The starting design is a 126-residue nanobody that sits against the helices and strands of its target, a winged helix-turn-helix protein, using all three binding loops (CDR1 to CDR3) and part of its framework.

Target sequence: MSTLNNENLLKPKSQQERVIAVCSDGKYRTLDDIQREIKKRFNQFDTTPAISAKLRETGRLFKYGYVKDKYHKINEKTKKACYYYTLKRVSNERS

Starting nanobody: QVQLVESGGGLVQAGGSLRLSCAASGNLRSIHNVGWYRQTPGSQRELVATIESKNGRFAGNTNYVDSVKGRFTISGDNAKNTVYLQMSSLKPEDTAVYYCNLESDSPDGDYDDDYWGQGTQVTVSS

Predicted complex (target, then binder):
Amino acid sequence: MSTLNNENLLKPKSQQERVIAVCSDGKYRTLDDIQREIKKRFNQFDTTPAISAKLRETGRLFKYGYVKDKYHKINEKTKKACYYYTLKRVSNERS
Amino acid sequence: QVQLVESGGGLVQAGGSLRLSCAASGNLRSIHNVGWYRQTPGSQRELVATIESKNGRFAGNTNYVDSVKGRFTISGDNAKNTVYLQMSSLKPEDTAVYYCNLESDSPDGDYDDDYWGQGTQVTVSS
Repeated sequence: MSTLNNENLLKPKSQQERVIAVCSDGKYRTLDDIQREIKKRFNQFDTTPAISAKLRETGRLFKYGYVKDKYHKINEKTKKACYYYTLKRVSNERS
Repeated sequence: QVQLVESGGGLVQAGGSLRLSCAASGNLRSIHNVGWYRQTPGSQRELVATIESKNGRFAGNTNYVDSVKGRFTISGDNAKNTVYLQMSSLKPEDTAVYYCNLESDSPDGDYDDDYWGQGTQVTVSS
């Protein structure tokens, strides 16, 4: 329960598990990219607001052993920020 | 928008204590998480502790990275819109610039905004 195993990454049973399965591979992705990957891997449609909400559930992510990391880039033409997200292992940073 | 002022850093001997403050102002209604991060030169900013927030109240679940569990406590004072990091049993490896971060929902829920302070230096001498 505290960490997803390989079977849960391949057959996630909840929206939270789908988001973790996509976001825990060390790559940063936009919410749209996460949505597309969820559809591709699991044939499920999760809206970008729902995905963002799961990434905001800090306590639940900690129970799975993850913390959100993000950055943004400014689009030079539109001057709007574009946000990229990943989940990092909290336990990998033990000393 | 949201503004942050960190304070409370300084020089302290190993084994000592400091309390960092993050005073927030502006519209805090949509803040859902507050975090303390720290950074040493040449490294990425790393998470230290979080406290969940709802409706401008810093009173939700707390979370700590393992290296500070039992030594650091994050808490909030909602009357002052301030989040604290109480640091005890400080070690030289805790030396860093400490940053407060507030995360806010976008109006549509499509992304998170971040608000960062300027940072406060903590130096722990041996």

Residues are numbered sequentially along each chain, not by an antibody scheme. The acidic CDR3 faces a basic patch, where binder Glu103, Asp105, Asp112 and Asp114 form salt bridges among target Arg56, Lys68 and Lys70. Binder His32 rests on target Arg56, binder Asn33 and Thr50 meet target Thr58, and framework Leu47 lies against target Phe62 and Val67.

Every structure and binding outcome here comes from prediction, and none from experiment. Each mutant is made from, and compared with, the working design, meaning the best one so far.

## Leucine at 114

What happens when Asp114Leu replaces an acid in CDR3 with a hydrophobic side chain?

The mutation is predicted to weaken binding. Asp114 forms a salt bridge with target Lys70, which leucine cannot do. That loss may matter, but the mutant cannot be placed reliably on the target, so its contacts are unknown.

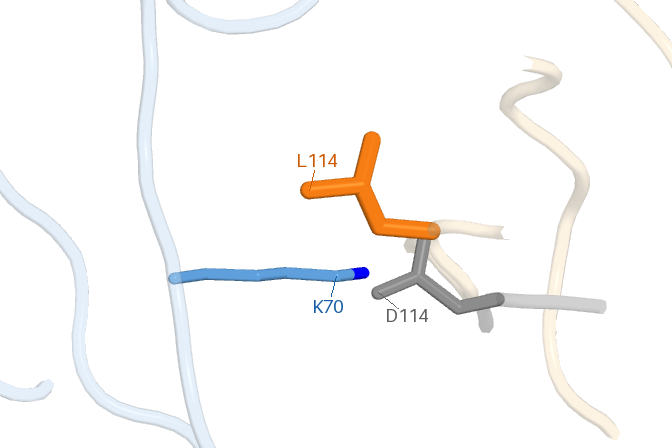
Asp114Leu beside target Lys70, with the old side chain in gray, the new one in orange and the target residue in blue. Only one of the repeated predictions is pictured each time, with dashes for its possible hydrogen bonds; the text follows the consensus of the predictions, so the two can differ.

## Isoleucine at 114

Does a differently branched side chain, Asp114Ile, improve on the starting design?

It comes out behind in the prediction. Isoleucine also gives up the charge that pairs with target Lys70, and the binding position is again uncertain. A hydrophobic residue seems a poor neighbor for this lysine.

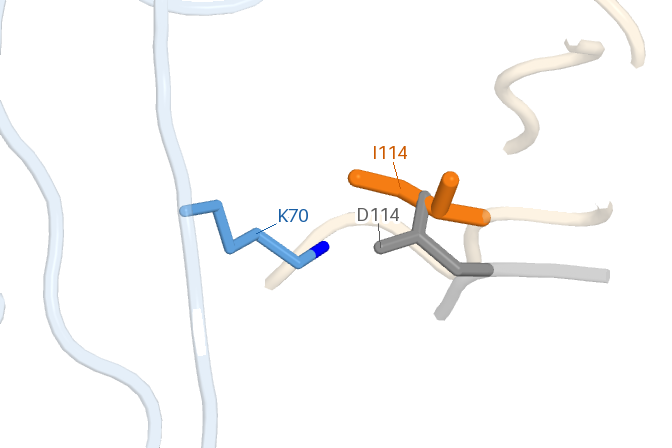
Asp114Ile next to target Lys70.

## Positions 32 and 109

How does His32Gln in CDR1 fare together with Gly109Trp in CDR3?

The pair is predicted to be harmful, so the starting design stays. His32 lies against target Arg56, while Gly109 only grazes target Pro49, Ser52 and Arg56. Losing the ring or crowding the loop with tryptophan could be responsible, but there is no dependable model of the mutant complex to judge from.

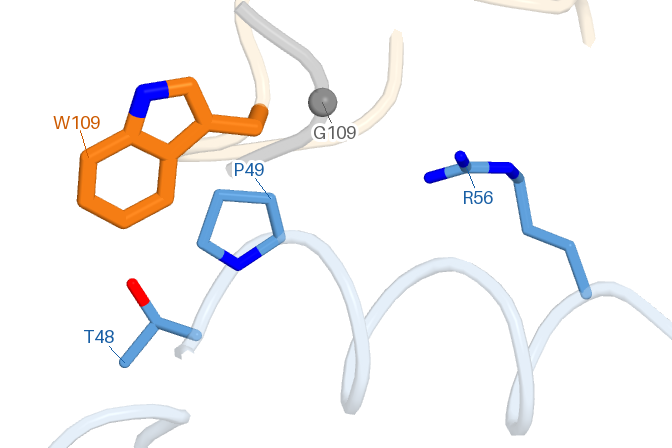
Gly109Trp with target Thr48, Pro49 and Arg56.

## Positions 32 and 50

What is the effect of His32Tyr in CDR1 combined with Thr50Phe in CDR2?

This mutant comes out far ahead in the prediction and becomes the working design. Tyr32 keeps the contact with target Arg56, adds one with Thr58 and hydrogen-bonds to Lys68 and Lys70. Where Thr50 touches only target Thr58, Phe50 covers Gly59 and Phe62 as well.

The phenyl ring probably buries more surface, while the tyrosine offers both a ring for packing and a hydroxyl for the lysines. Since the mutations arrive together, neither can claim the gain alone.

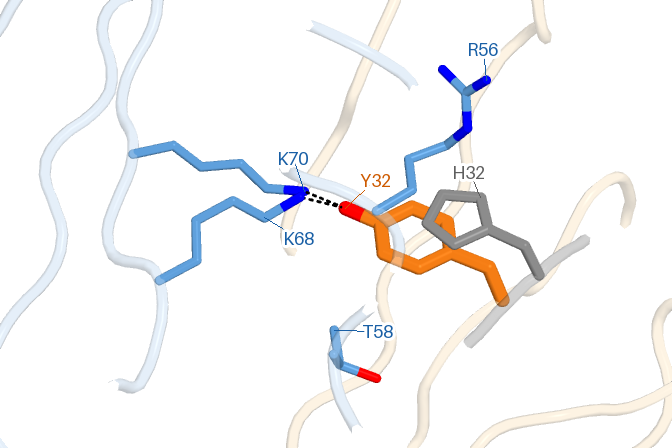
His32Tyr among target Arg56, Thr58, Lys68 and Lys70.

## Arginine at 32

Does Tyr32Arg, with its long, positive side chain, suit this site?

The mutant is inferior by the score. Arg32 packs against target Arg56 and hydrogen-bonds to its backbone, but brings two positive charges close together. The tyrosine's bonds to both target lysines disappear and the nanobody shifts. Repulsion and the lost bonds probably outweigh the new contacts.

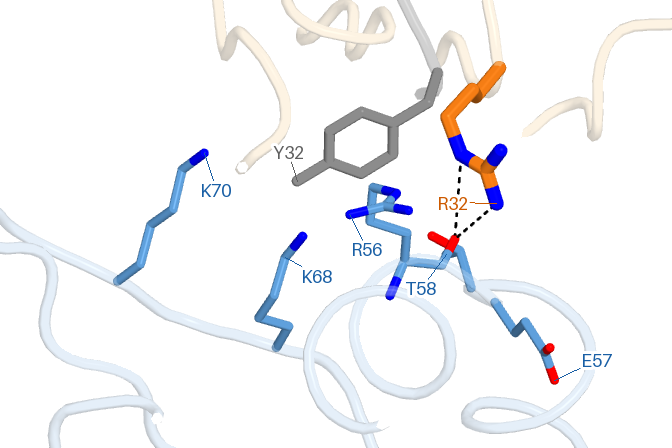
Tyr32Arg with target Arg56, Glu57, Thr58, Lys68 and Lys70.

## Leucine at 32

What about the nonpolar replacement Tyr32Leu?

Binding is predicted to weaken. Leu32 retains only the packing on target Arg56, the nanobody moves, and binder Glu103 loses its salt bridge to target Lys70. No positive charge is added here, which suggests that tyrosine's reach and hydrogen bonds matter in themselves.

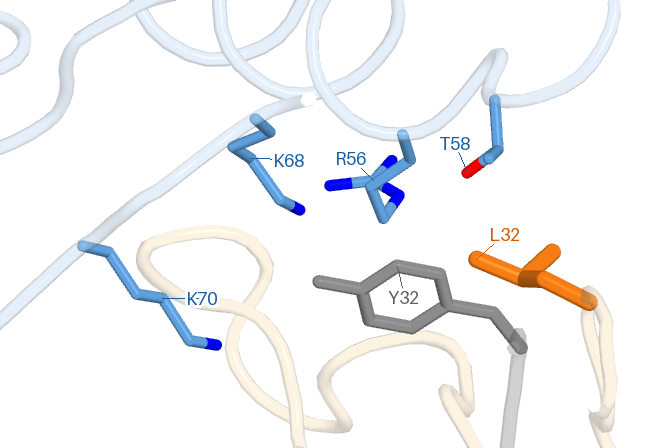
Tyr32Leu facing target Arg56, Thr58, Lys68 and Lys70.

## Positions 112 and 114

How does the design respond when Asp112Arg and Asp114Ser replace two CDR3 acids?

The combination is predicted to be harmful. Asp112 forms salt bridges with target Lys68 and Lys70 and a hydrogen bond with Tyr85, whereas Arg112 simply lies against target Tyr83. Ser114 hardly reaches target Lys70, the aspartate's salt-bridge partner. A poorer charge match is the likely cause, though each mutation's share is unknown.

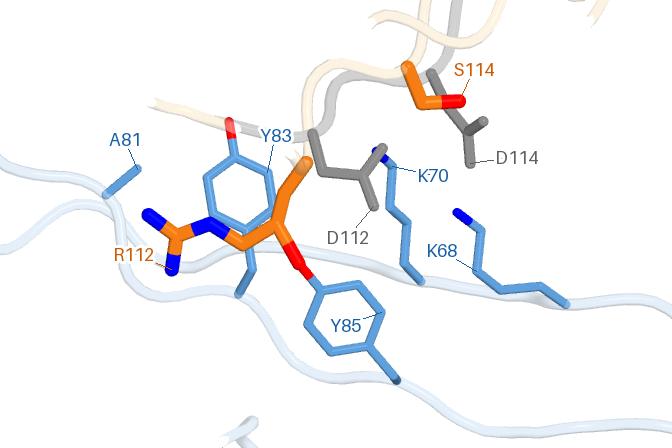
Asp112Arg and Asp114Ser with target Lys68, Lys70, Tyr83 and Tyr85.

## Proline at 113

What does Asp113Pro do between those two acids?

It is predicted to strengthen binding and joins the working design. Asp113 hydrogen-bonds to target Tyr83, while proline merely brushes Tyr83 and Lys70. In the framework, Gln44 gains a hydrogen bond to target Lys88, Val65 meets target Val90, and Glu46 is no longer near the like-charged target Glu93.

Proline restricts the backbone and may settle CDR3 in a favorable shape. Binder Asp114 loses its salt bridge while still touching target Lys70, so that bridge appears dispensable in this setting.

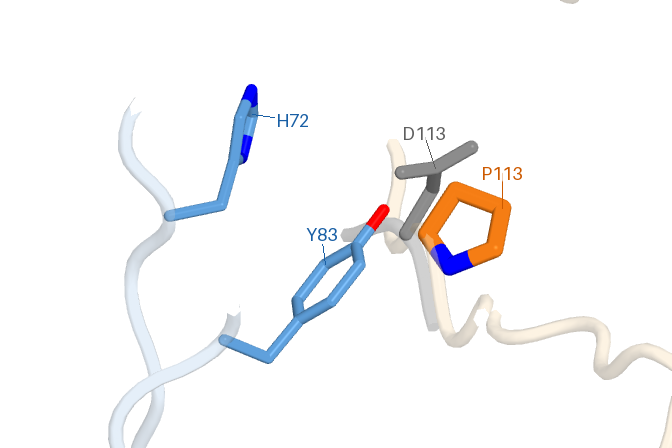
Asp113Pro near target His72 and Tyr83.

## Tyrosine at 110

Does Asp110Tyr, a larger side chain in CDR3, make a difference?

The prediction is about level, and the mutation is not kept. Asp110 only skims target Ala81 and Tyr83, whereas Tyr110 rests on target Leu31 and hydrogen-bonds to target Asp32 and Thr48. The contacts do not explain why these additions bring no clear gain.

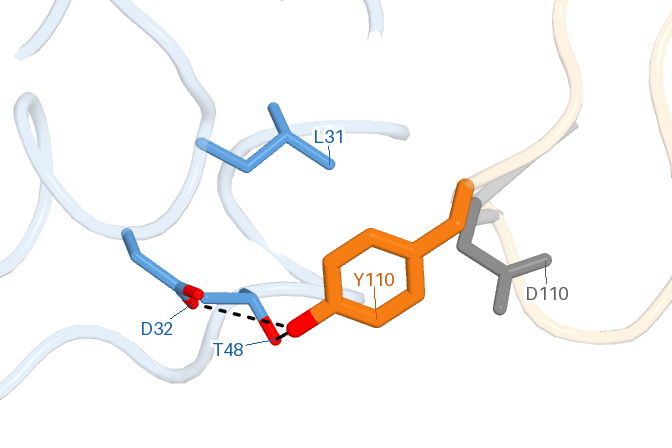
Asp110Tyr with target Leu31, Asp32 and Thr48.

## Positions 33 and 50

What follows when Asn33Tyr adds a ring to CDR1 and Phe50Leu takes one from CDR2?

The mutant falls far behind in the prediction. Tyr33 still touches target Thr58 but lacks asparagine's hydrogen bond to it. Leu50 scarcely reaches target Thr58 and Phe62, both of which phenylalanine covers. The nanobody shifts, and its Tyr32 loses both bonds to the target lysines. Together the mutations seem to disturb the fit around target Thr58.

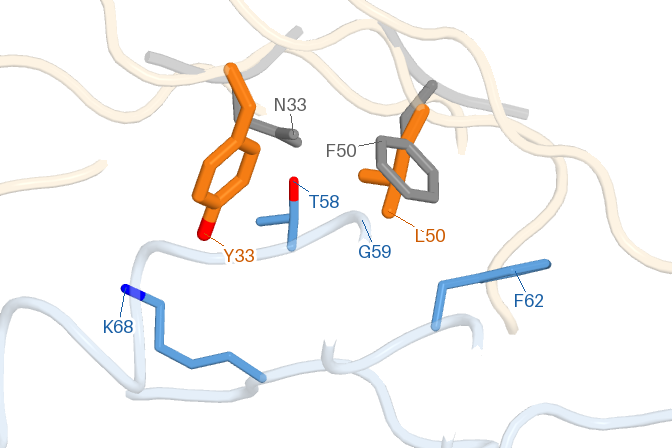
Phe50Leu and Asn33Tyr with target Thr58, Gly59, Phe62 and Lys68.

## Positions 32 and 114

Where does Tyr32Lys plus Asp114Ser stand against the working design?

It is far inferior by the score. Lys32 keeps contact with target Arg56 but sets a like charge beside it, and makes neither of tyrosine's hydrogen bonds. Ser114 all but loses contact with target Lys70, and target Arg56 trades its salt bridge with binder Asp105 for one with binder Asp112. Both mutations make the binder more positive, which probably suits this basic patch poorly.

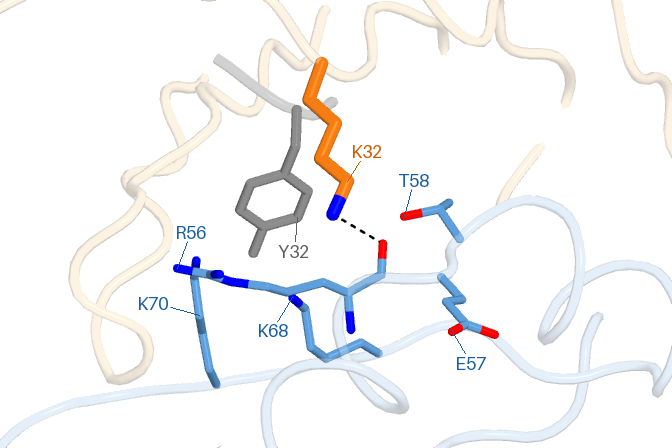
Tyr32Lys among target Arg56, Glu57, Thr58, Lys68 and Lys70.

## Threonine at 112

Can Asp112Thr, polar but uncharged, serve in place of the acid?

The change is predicted to be harmful. Thr112 hydrogen-bonds to target Lys70 and Tyr85 and touches Arg56, but the aspartate's salt bridges to target Lys68 and Lys70 are gone. In line with the Arg112 mutant, this suggests that hydrogen bonds do not substitute for negative charge here.

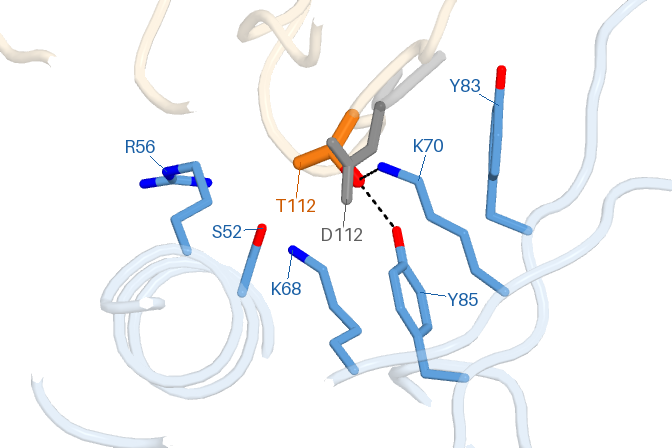
Asp112Thr with target Arg56, Lys68, Lys70, Tyr83 and Tyr85.

## Tryptophan at 108

What comes of adding bulk to CDR3 through Asp108Trp?

The mutation is predicted to be harmless but no real help, so the working design stands. Asp108 has only a glancing contact with target Pro49, and Trp108 finds no consistent partner. This position probably lies too far out to matter much.

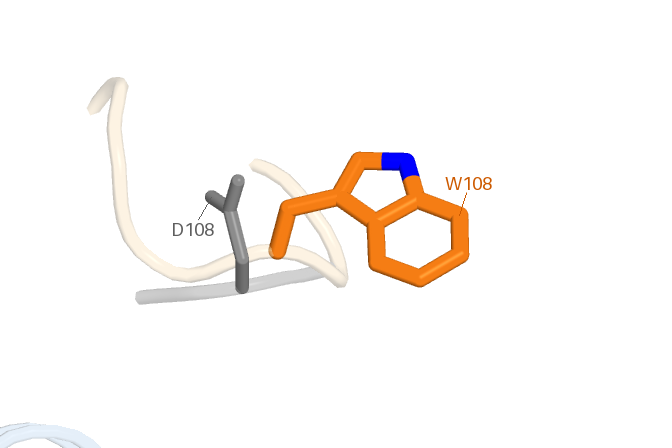
Asp108Trp, with no target residue close enough to be drawn.

## Positions 50 and 114

How does Phe50Leu do when its companion is Asp114His?

Binding is predicted to weaken sharply. Leu50 reaches target Thr58 and Phe62 but loses Gly59, while His114 touches target Lys70 as the aspartate does. Binder Tyr32 also loses its hydrogen bond to that lysine, and binder Tyr37 leaves target Val67. Both mutants carrying Leu50 fall far behind, which points to the value of the phenyl ring, although neither tests that change alone.

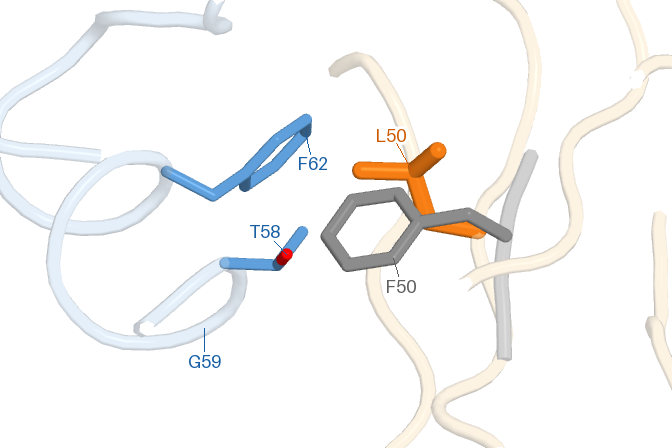
Phe50Leu against target Thr58, Gly59 and Phe62.

## Positions 104 and 110

What happens when Ser104Leu accompanies Asp110Tyr in CDR3?

The pair is predicted to be helpful, and both mutations enter the working design. In place of the aspartate's faint contacts, Tyr110 packs against target Leu31, Asp32 and Thr48, hydrogen-bonding to the latter two. Neither serine nor leucine at 104 holds a steady contact with the target.

Asp110Tyr alone is neutral on the same background, so Leu104 appears to contribute, by itself or with the tyrosine. It may shape the loop, but the contacts do not show how.

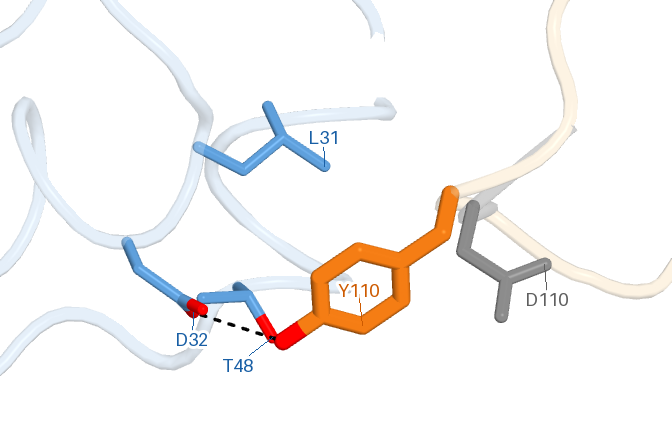
Asp110Tyr beside target Leu31, Asp32 and Thr48.

## Positions 105 and 109

Do Asp105Asn and Gly109Val, both in CDR3, shift the balance?

The mutant roughly ties by the score and is not adopted. At 105, a salt bridge to target Arg56 becomes a hydrogen bond. At 109, glycine's backbone hydrogen bond to target Ser52 gives way to valine packing against target Pro49 and Ser52. The gains and losses may cancel.

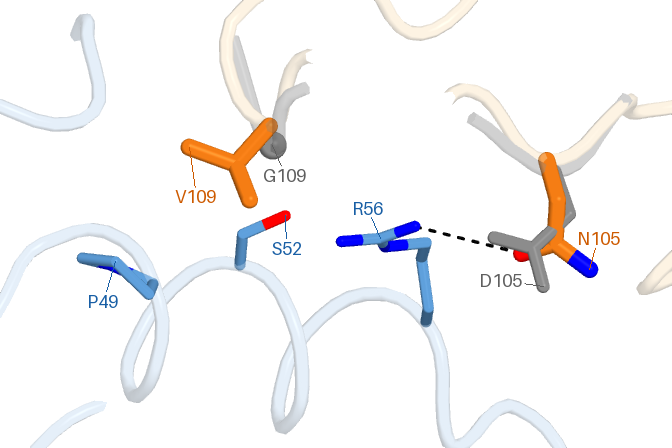
Gly109Val and Asp105Asn with target Pro49, Ser52 and Arg56.

## The final design

The best design overall carries His32Tyr, Thr50Phe, Ser104Leu, Asp110Tyr and Asp113Pro. It comes out far ahead of the start in the prediction, with a confidently modelled interface.

Final nanobody: QVQLVESGGGLVQAGGSLRLSCAASGNLRSIYNVGWYRQTPGSQRELVAFIESKNGRFAGNTNYVDSVKGRFTISGDNAKNTVYLQMSSLKPEDTAVYYCNLELDSPDGYYDPDYWGQGTQVTVSS

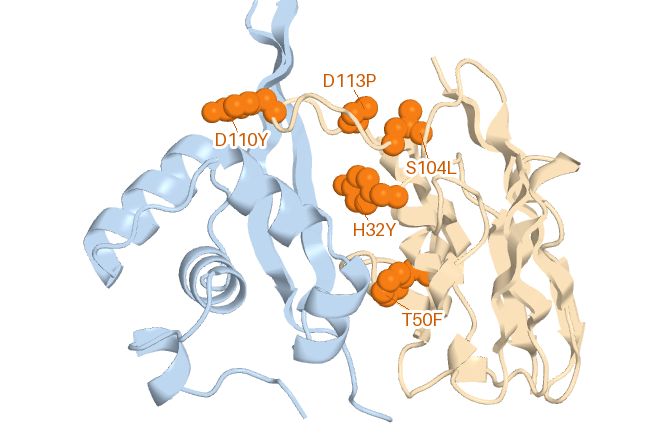
The whole final complex, with the target in pale blue, the binder in pale orange and the side chains that differ from the start as orange spheres.

## What this target wants

The predictions favor aromatic residues at binder positions 32 and 50. Tyrosine at 32 packs against target Arg56 and Thr58 while bonding to Lys68 and Lys70, and phenylalanine at 50 covers target Thr58, Gly59 and Phe62. Binder Asn33 and Leu47 support them with a hydrogen bond and hydrophobic packing, respectively.

In CDR3, the favored design keeps acids facing the basic patch. The evidence is clearest for Asp112, while Glu103 also forms salt bridges but is untested. Proline is favored at 113, as is leucine at 104 together with tyrosine at 110. Position 108 tolerates tryptophan, and 105 and 109 accept asparagine and valine as a pair.

The predictions argue against positive charge at 32 or 112, leucine at 32 or 50, threonine at 112 and hydrophobic replacements for Asp114, with the caution that Lys32, Arg112 and Leu50 are seen only in double mutants.